Researcher: The target is a FlgN family protein from Synergistales.

Target sequence: MSAERLIKSTLSLIEEIEATVECLVSQREALTSGRLSDIQGLLQNVRHVAVRAQEAERDRHLKAVALAQQLRCDPSAQAIASHLPEDEAASLTSVVKRLDIVVRKLRSELEIYGRLLEESCTLGELLISRWREIGNGFGGPRGGFEVRG

Starting minibinder: MSLKEVMEEAFELAEKVVESEAFQKSKNKEKVSILIATLVLLAAGFDEDAIKKIKKMKKKLKNSKSKAAKNLKKKLDDLEKELKQ

Folding the sequences together gives this model.
């Protein structure tokens, strides 16, 4: 098993993670614009990219394990690179750095999803809470004490 | 941070939300269900048994009577059925 197979499978995973990020961005933008008529289509798009990303990661993992077994090392990118010729090690290290970048992009999008999820759960409560604050500010003793400091 | 760790964080976020009172009382059941189903789908993609994570989420919803929980459970049922093919 050559490092070329692991490198190619890592590049394929990078592509699927980028497609996943793009799908999540498009879904988030559709949801924030209130276009819920395409809900089933949006969820199907996420399902499709998730399946492809799963397949690409499984393929990459299997190739990493197989190469590590040949090299008699741990199946980590660092351990594998340390047992490869210089050119192959540099190529593998380069694609792993690119993989880390797209994983960080995905995590950032998931953080945005978390905030959107929290906002979406509490929208009705937020409006009711604002009404209570307005009522307290106008109808309570505030009018007698805080007149135009 | 690994891809698997990122996806486990996504699943943990989904679990926290479905256990919350805000989710159970949510009026935005369809949008909330899509967001949660998205997190579950991504996390399932990086589990040895993708169906296991879906079933784990459905178990958390089993006894809930809320409309949001029922809507989410339906979406997860559909996803599990498609993944078993």
């Amino acid at each position: 098993m050559s490092a070329e197979r692991l490198i190619k499978s890592t590049l394929s995973l990078i592509e699927e993670i980028e497609a996943t990020v793009e799908c999540l961005v498009s879904q988030r933008e559709a949801l924030t614009s209130g276009r819920l008529s395409d809900i089933q289509g949006l969820l199907q798009n996420v399902r499709h990219v998730a399946v492809r990303a799963q397949e690409a990661e499984r393929d990459r993992h299997l190739k990493a394990v197989a190469l590590a077994q040949q090299l008699r090392c741990d199946p980590s990118a660092q351990a594998i690179a340390s047992h490869l010729p210089e050119d192959e090690a540099a190529s593998l290290t380069s694609v792993v750095k690119r993989l880390d970048i797209v994983v960080r992009k995905l995590r950032s999008e998931l953080e945005i999803y978390g905030r959107l999820l929290e906002e979406s759960c509490t929208l009705g409560e937020l409006l009711i809470s604002r009404w209570r604050e307005i009522g307290n500010g106008f109808g309570g003793p505030r009018g007698g004490f805080e007149v135009r400091g | 941070m690994s891809l698997k760790e990122v996806m486990e964080e996504a699943f943990e976020l989904a679990e926290k939300v479905v256990e919350s009172e805000a989710f159970q009382k949510s009026k935005n059941k369809e949008k909330v269900s899509i967001l949660i189903a998205t997190l579950v789908l991504l996390a399932a993609g990086f589990d040895e048994d993708a169906i296991k994570k879906i079933k784990k989420m459905k178990k958390k919803l089993k006894n809930s009577k809320s409309k949001a929980a029922k809507n989410l459970k339906k979406k997860l049922d559909d996803l599990e059925k498609e993944l078993k093919q």

Modeller: All structures and binding effects discussed here are computed predictions, not measurements.

Researcher: What do the binder substitutions M7W in helix 1 and E82W in helix 5 do?

Modeller: Their predicted effect is negative. W7 adds target L110 to methionine's contact with L106. W82 lies against target L43, Q44 and R47 but gives up the salt bridge to R47. The rings reach more surface without benefit, and either could be responsible.

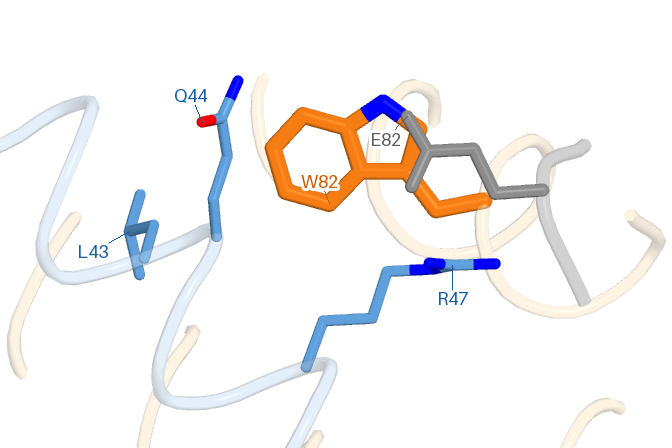
E82W beside target L43, Q44 and R47, with the old side chain gray, the new one orange and target residues blue. Only one of the repeated predictions is pictured each time, with dashes for its possible hydrogen bonds; the text counts only contacts that most of the models share.

Researcher: What about L3M with L39W, in helix 3?

Modeller: That pair is predicted to diminish binding sharply. M3 keeps target I17 and V103 and adds L106. L39 only grazes target L110 and L117, whereas W39 presses against Y113, G114 and L117. The ring may crowd the helices, though its effect is not isolated.

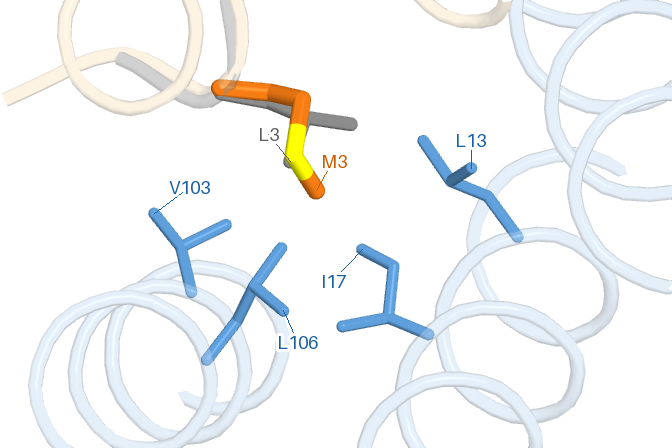
L3M among target L13, I17, V103 and L106.

Researcher: And V32K with L39K, both in helix 3?

Modeller: The predicted effect is strongly negative, and the binder cannot be placed reliably. V32 normally nestles against target L117, S120 and C121, with L39 near L110 and L117. Burying charges against this largely nonpolar surface is probably costly.

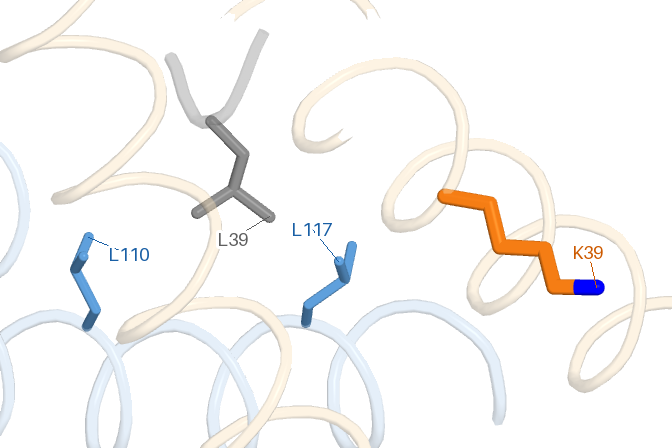
L39K overlaid on the earlier pose, near target L110 and L117.

Researcher: Suppose two glutamates are shortened, with E9D and E82D.

Modeller: The predicted effect is neutral, so the working design stays as it began. D9, in helix 1, keeps the salt bridge to target R107. D82 loses the one to R47 and merely brushes Q44, suggesting that this bridge is dispensable.

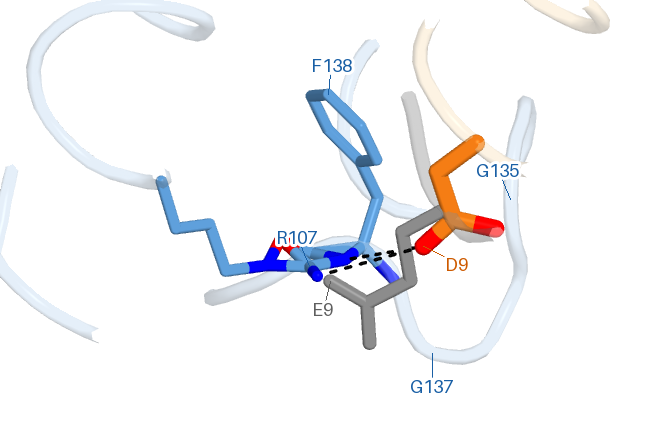
E9D with target R107, G135, G137 and F138.

Researcher: How does N28L, in a loop, fare with G45I in helix 3?

Modeller: This step is predicted to diminish binding greatly, leaving no trustworthy pose. Leucine cannot make N28's hydrogen bond to the backbone of target S120. Isoleucine also adds bulk where G45 skims target A50 and Q54. Either change might disrupt the fit.

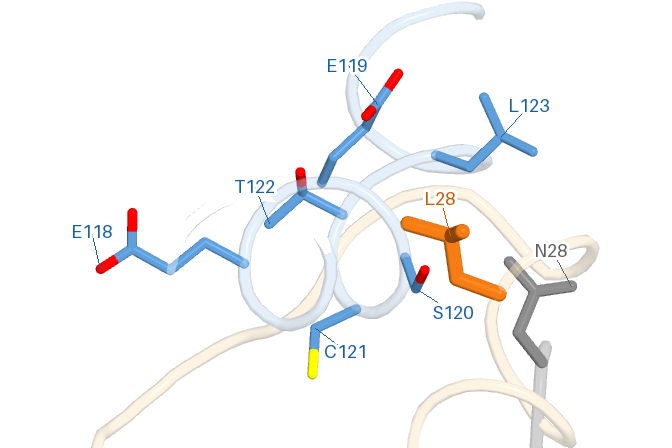
N28L overlaid on the earlier pose, beside target residues E118 to L123.

Researcher: What happens with F23T in helix 2 and K31A in helix 3?

Modeller: The predicted effect is strongly negative. Position 23 stays in faint contact with target C121. K31 lies along target L31 and S120, while alanine only just reaches L31 and L36. Neighbouring binder residues gain contacts, but these apparently fail to compensate for the smaller side chains.

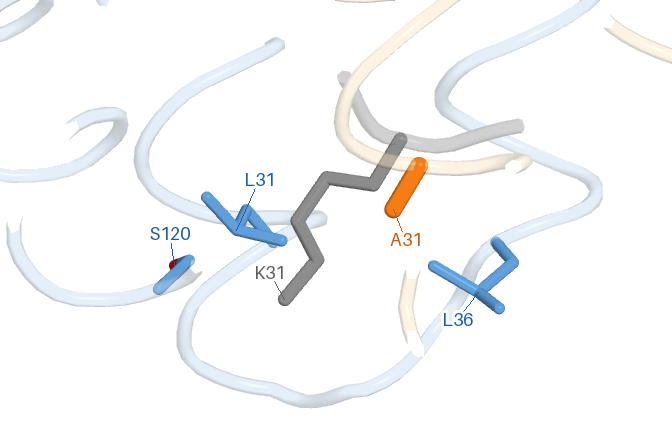
K31A near target L31, L36 and S120.

Researcher: Take A22G in helix 2 with L42Y in helix 3.

Modeller: Together they are predicted to diminish binding. Position 22 remains marginal, near target C121. Y42 keeps leucine's contact with target L24, adds T20 and V46, and hydrogen-bonds to the T20 backbone. Those gains don't explain the loss; tyrosine may fit awkwardly, or glycine may loosen its helix.

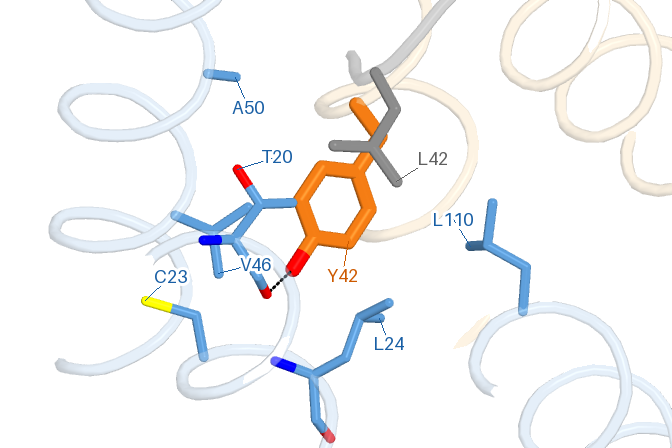
L42Y among target T20, L24, V46 and L110.

Researcher: What does K75L do alone, in helix 5?

Modeller: It is predicted to boost binding, and it enters the working design. Both side chains rest against target L43. Leucine presumably suits that greasy neighbour better, offering hydrocarbon without a charge that needs water.

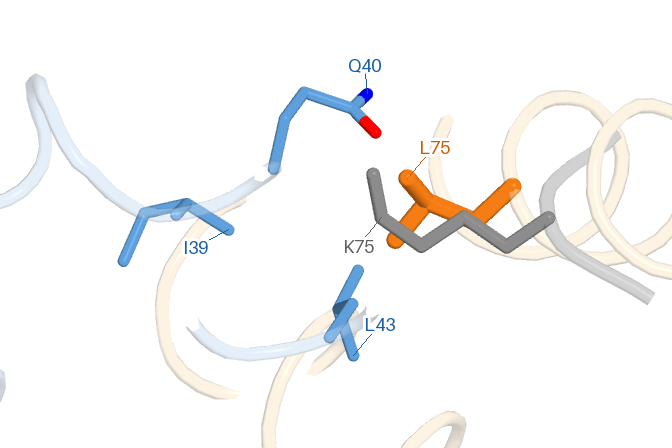
K75L beside target I39, Q40 and L43.

Researcher: What comes of adding S26I, in a loop, and F46Y in helix 3?

Modeller: The predicted effect is negative. I26 meets target C121 as serine does. Y46 keeps phenylalanine's contacts with target A53 and Q54 but loses E57. The hydrogen bond from binder N28 to the target S120 backbone also disappears, so a disturbed loop may contribute.

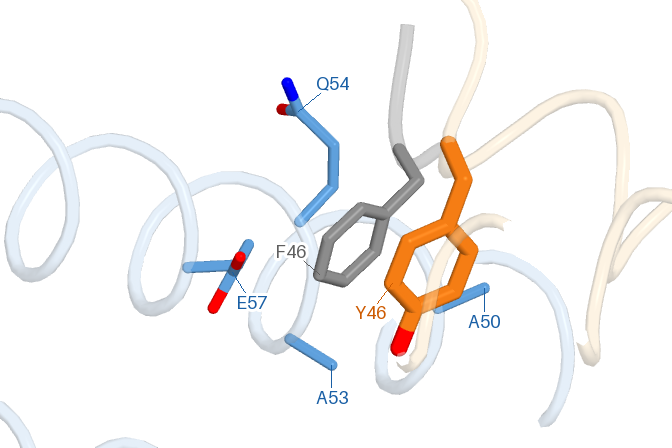
F46Y near target A50, A53, Q54 and E57.

Researcher: And V17L in helix 1 with L41I in helix 3?

Modeller: Predicted binding is essentially unchanged, and neither is kept. Position 17 still meets target L117, while I41 retains target L43 and V46 and adds R47. Other contacts come and go, but these similar hydrophobic side chains seem tolerated.

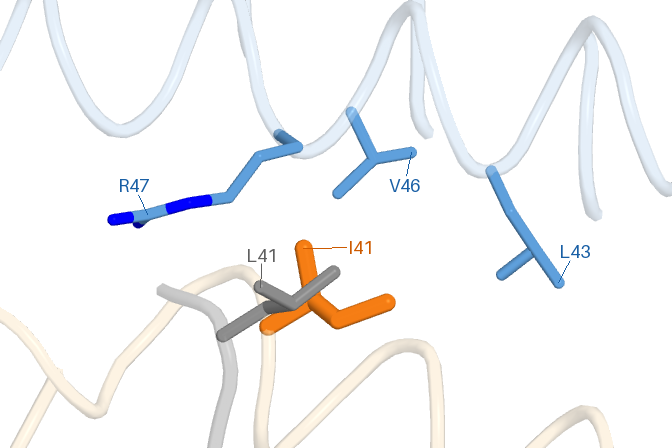
L41I beside target L43, V46 and R47.

Researcher: What about V6A by itself, in helix 1?

Modeller: It is predicted to diminish binding. Valine sits against target L106 and R107, whereas alanine makes only glancing contact with R107 and L110. Removing two methyl groups probably leaves a gap.

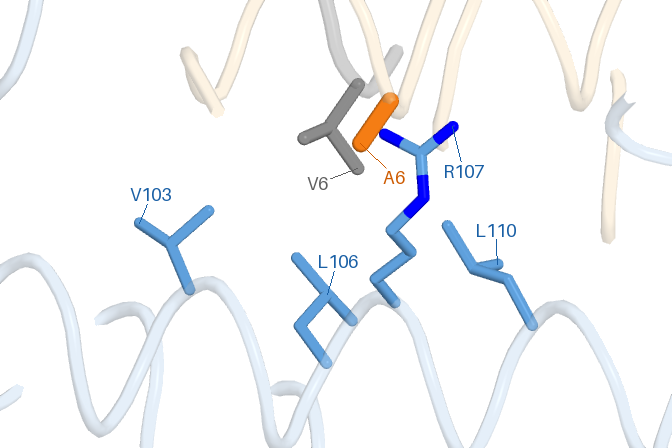
V6A among target V103, L106, R107 and L110.

Researcher: How about A10K in helix 1 together with V32H?

Modeller: Here the predicted effect is strongly negative. K10 keeps target L110 and reaches E111, while H32 keeps S120 but loses C121. Helix 1 contacts rearrange, and binder E9 loses its salt bridge to target R107. Both sites may prefer compact nonpolar residues, though this step cannot separate them.

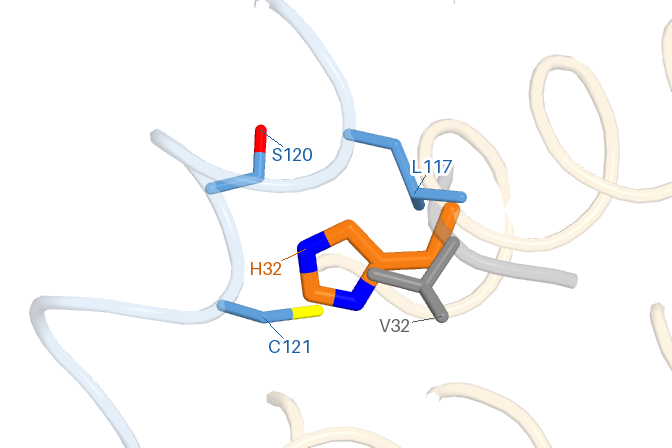
V32H near target L117, S120 and C121.

Researcher: What do L3I and K31M give?

Modeller: The predicted effect is positive, and both join K75L in the working design. I3 keeps target I17 and adds E57 and L106. M31 loses target S120 but stays against L31, a plausible partner for a long, uncharged side chain. Binder L42 also gains target L110. Neither substitution can take sole credit.

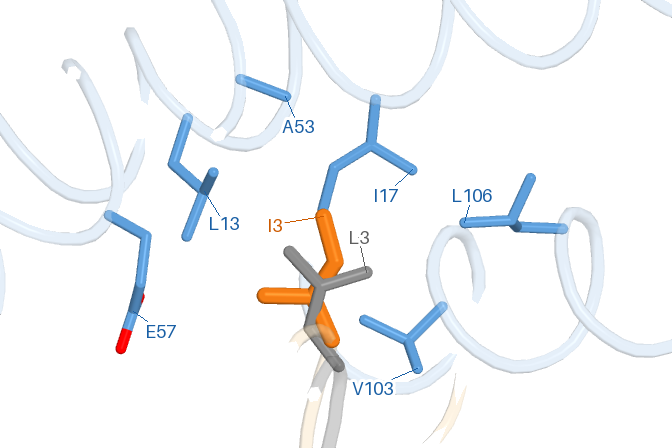
L3I among target I17, E57, V103 and L106.

Researcher: And K27E, in a loop, with D78N in helix 5?

Modeller: The predicted effect is neutral, so they are left out. Both sit at the fringe: E27 loses lysine's faint contact with target E125, and position 78 still just brushes Q40. A new salt bridge from binder E48 to target R58 and a hydrogen bond from binder E82 to target Q44 bring no net gain.

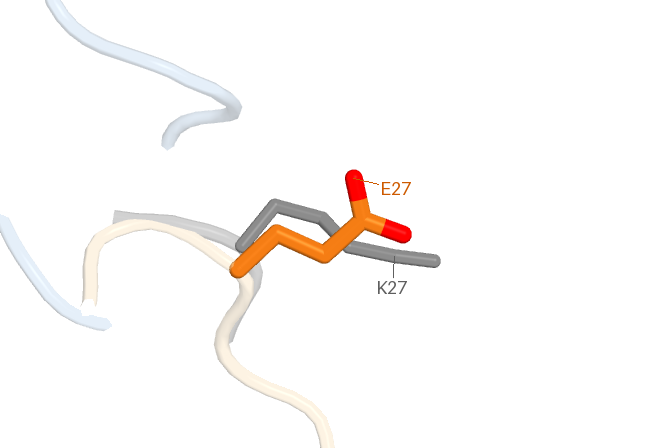
K27E, with no target residue close enough to be drawn.

Researcher: What follows from F23Y with F46T?

Modeller: Little change in binding is predicted, and the working design stands. Y23 sits more firmly against target C121. T46 gives up target A53, Q54 and E57, only skimming V51 and R58, while binder M7 and A43 pick up Q54. Those gains may offset the missing ring.

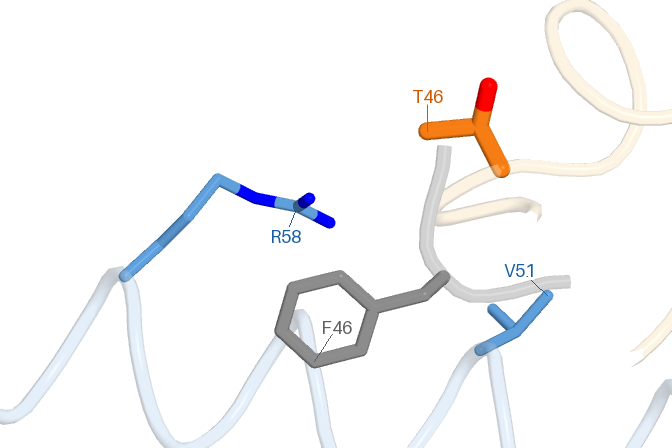
F46T near target V51 and R58, with the old binder overlaid on the new pose.

Researcher: What does I3W do on its own?

Modeller: It is predicted to diminish binding. Tryptophan keeps target I17, E57 and L106 and adds A53. However, binder L13 loses target G114 and binder L42 loses target V46, which suggests that the large ring shifts the fit further along the interface.

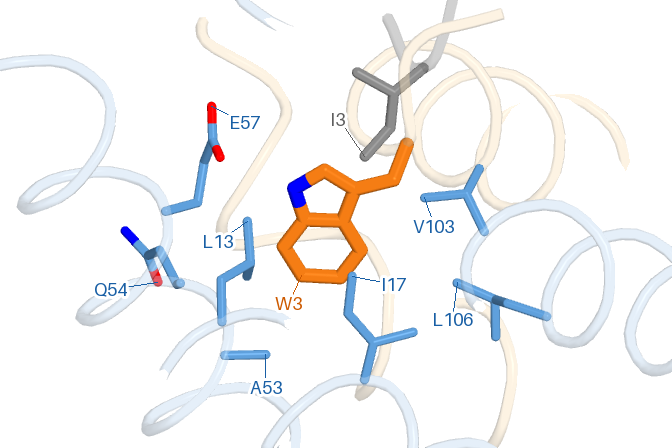
I3W among target I17, A53, E57 and L106, with the old binder overlaid on the new pose.

Researcher: Which design is best overall?

Modeller: The one carrying L3I, K31M and K75L. It is predicted to bind far better than the starting design, with a confidently modelled interface.

Final sequence: MSIKEVMEEAFELAEKVVESEAFQKSKNKEMVSILIATLVLLAAGFDEDAIKKIKKMKKKLKNSKSKAAKNLKKLLDDLEKELKQ

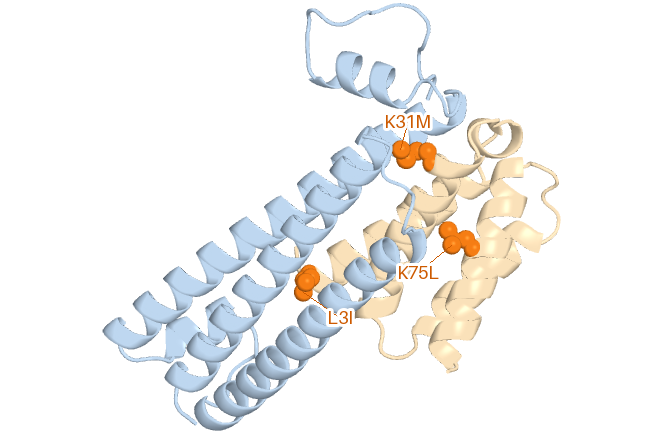
The final complex, with the target pale blue, the binder pale orange and the substituted side chains as orange spheres.

Researcher: So what does this target want from a binder?

Modeller: The predictions favor a mostly hydrophobic face of medium-sized side chains. In helix 1, I3 and V6 cover the area around target I17, L106 and R107; tryptophan seems too large at 3 and alanine too small at 6. In helix 3, binder V32, L35 and I36 gather around target L117, with L41 against L43 and L42 against L24. Leucine is favored over lysine at binder 75, facing target L43. Methionine at binder 31, facing target L31, is favored too, though only seen alongside L3I.

The best design also keeps the salt bridge from binder position 9 to target R107 and the hydrogen bond from binder N28 to the target S120 backbone, while extra polar contacts at the edge appear to add little. On the evidence of paired substitutions, the predictions argue against charged or polar residues at binder 10 and 32, lysine or tryptophan at 39, and added bulk at 45. A snug fit seems to matter more than touching additional target residues.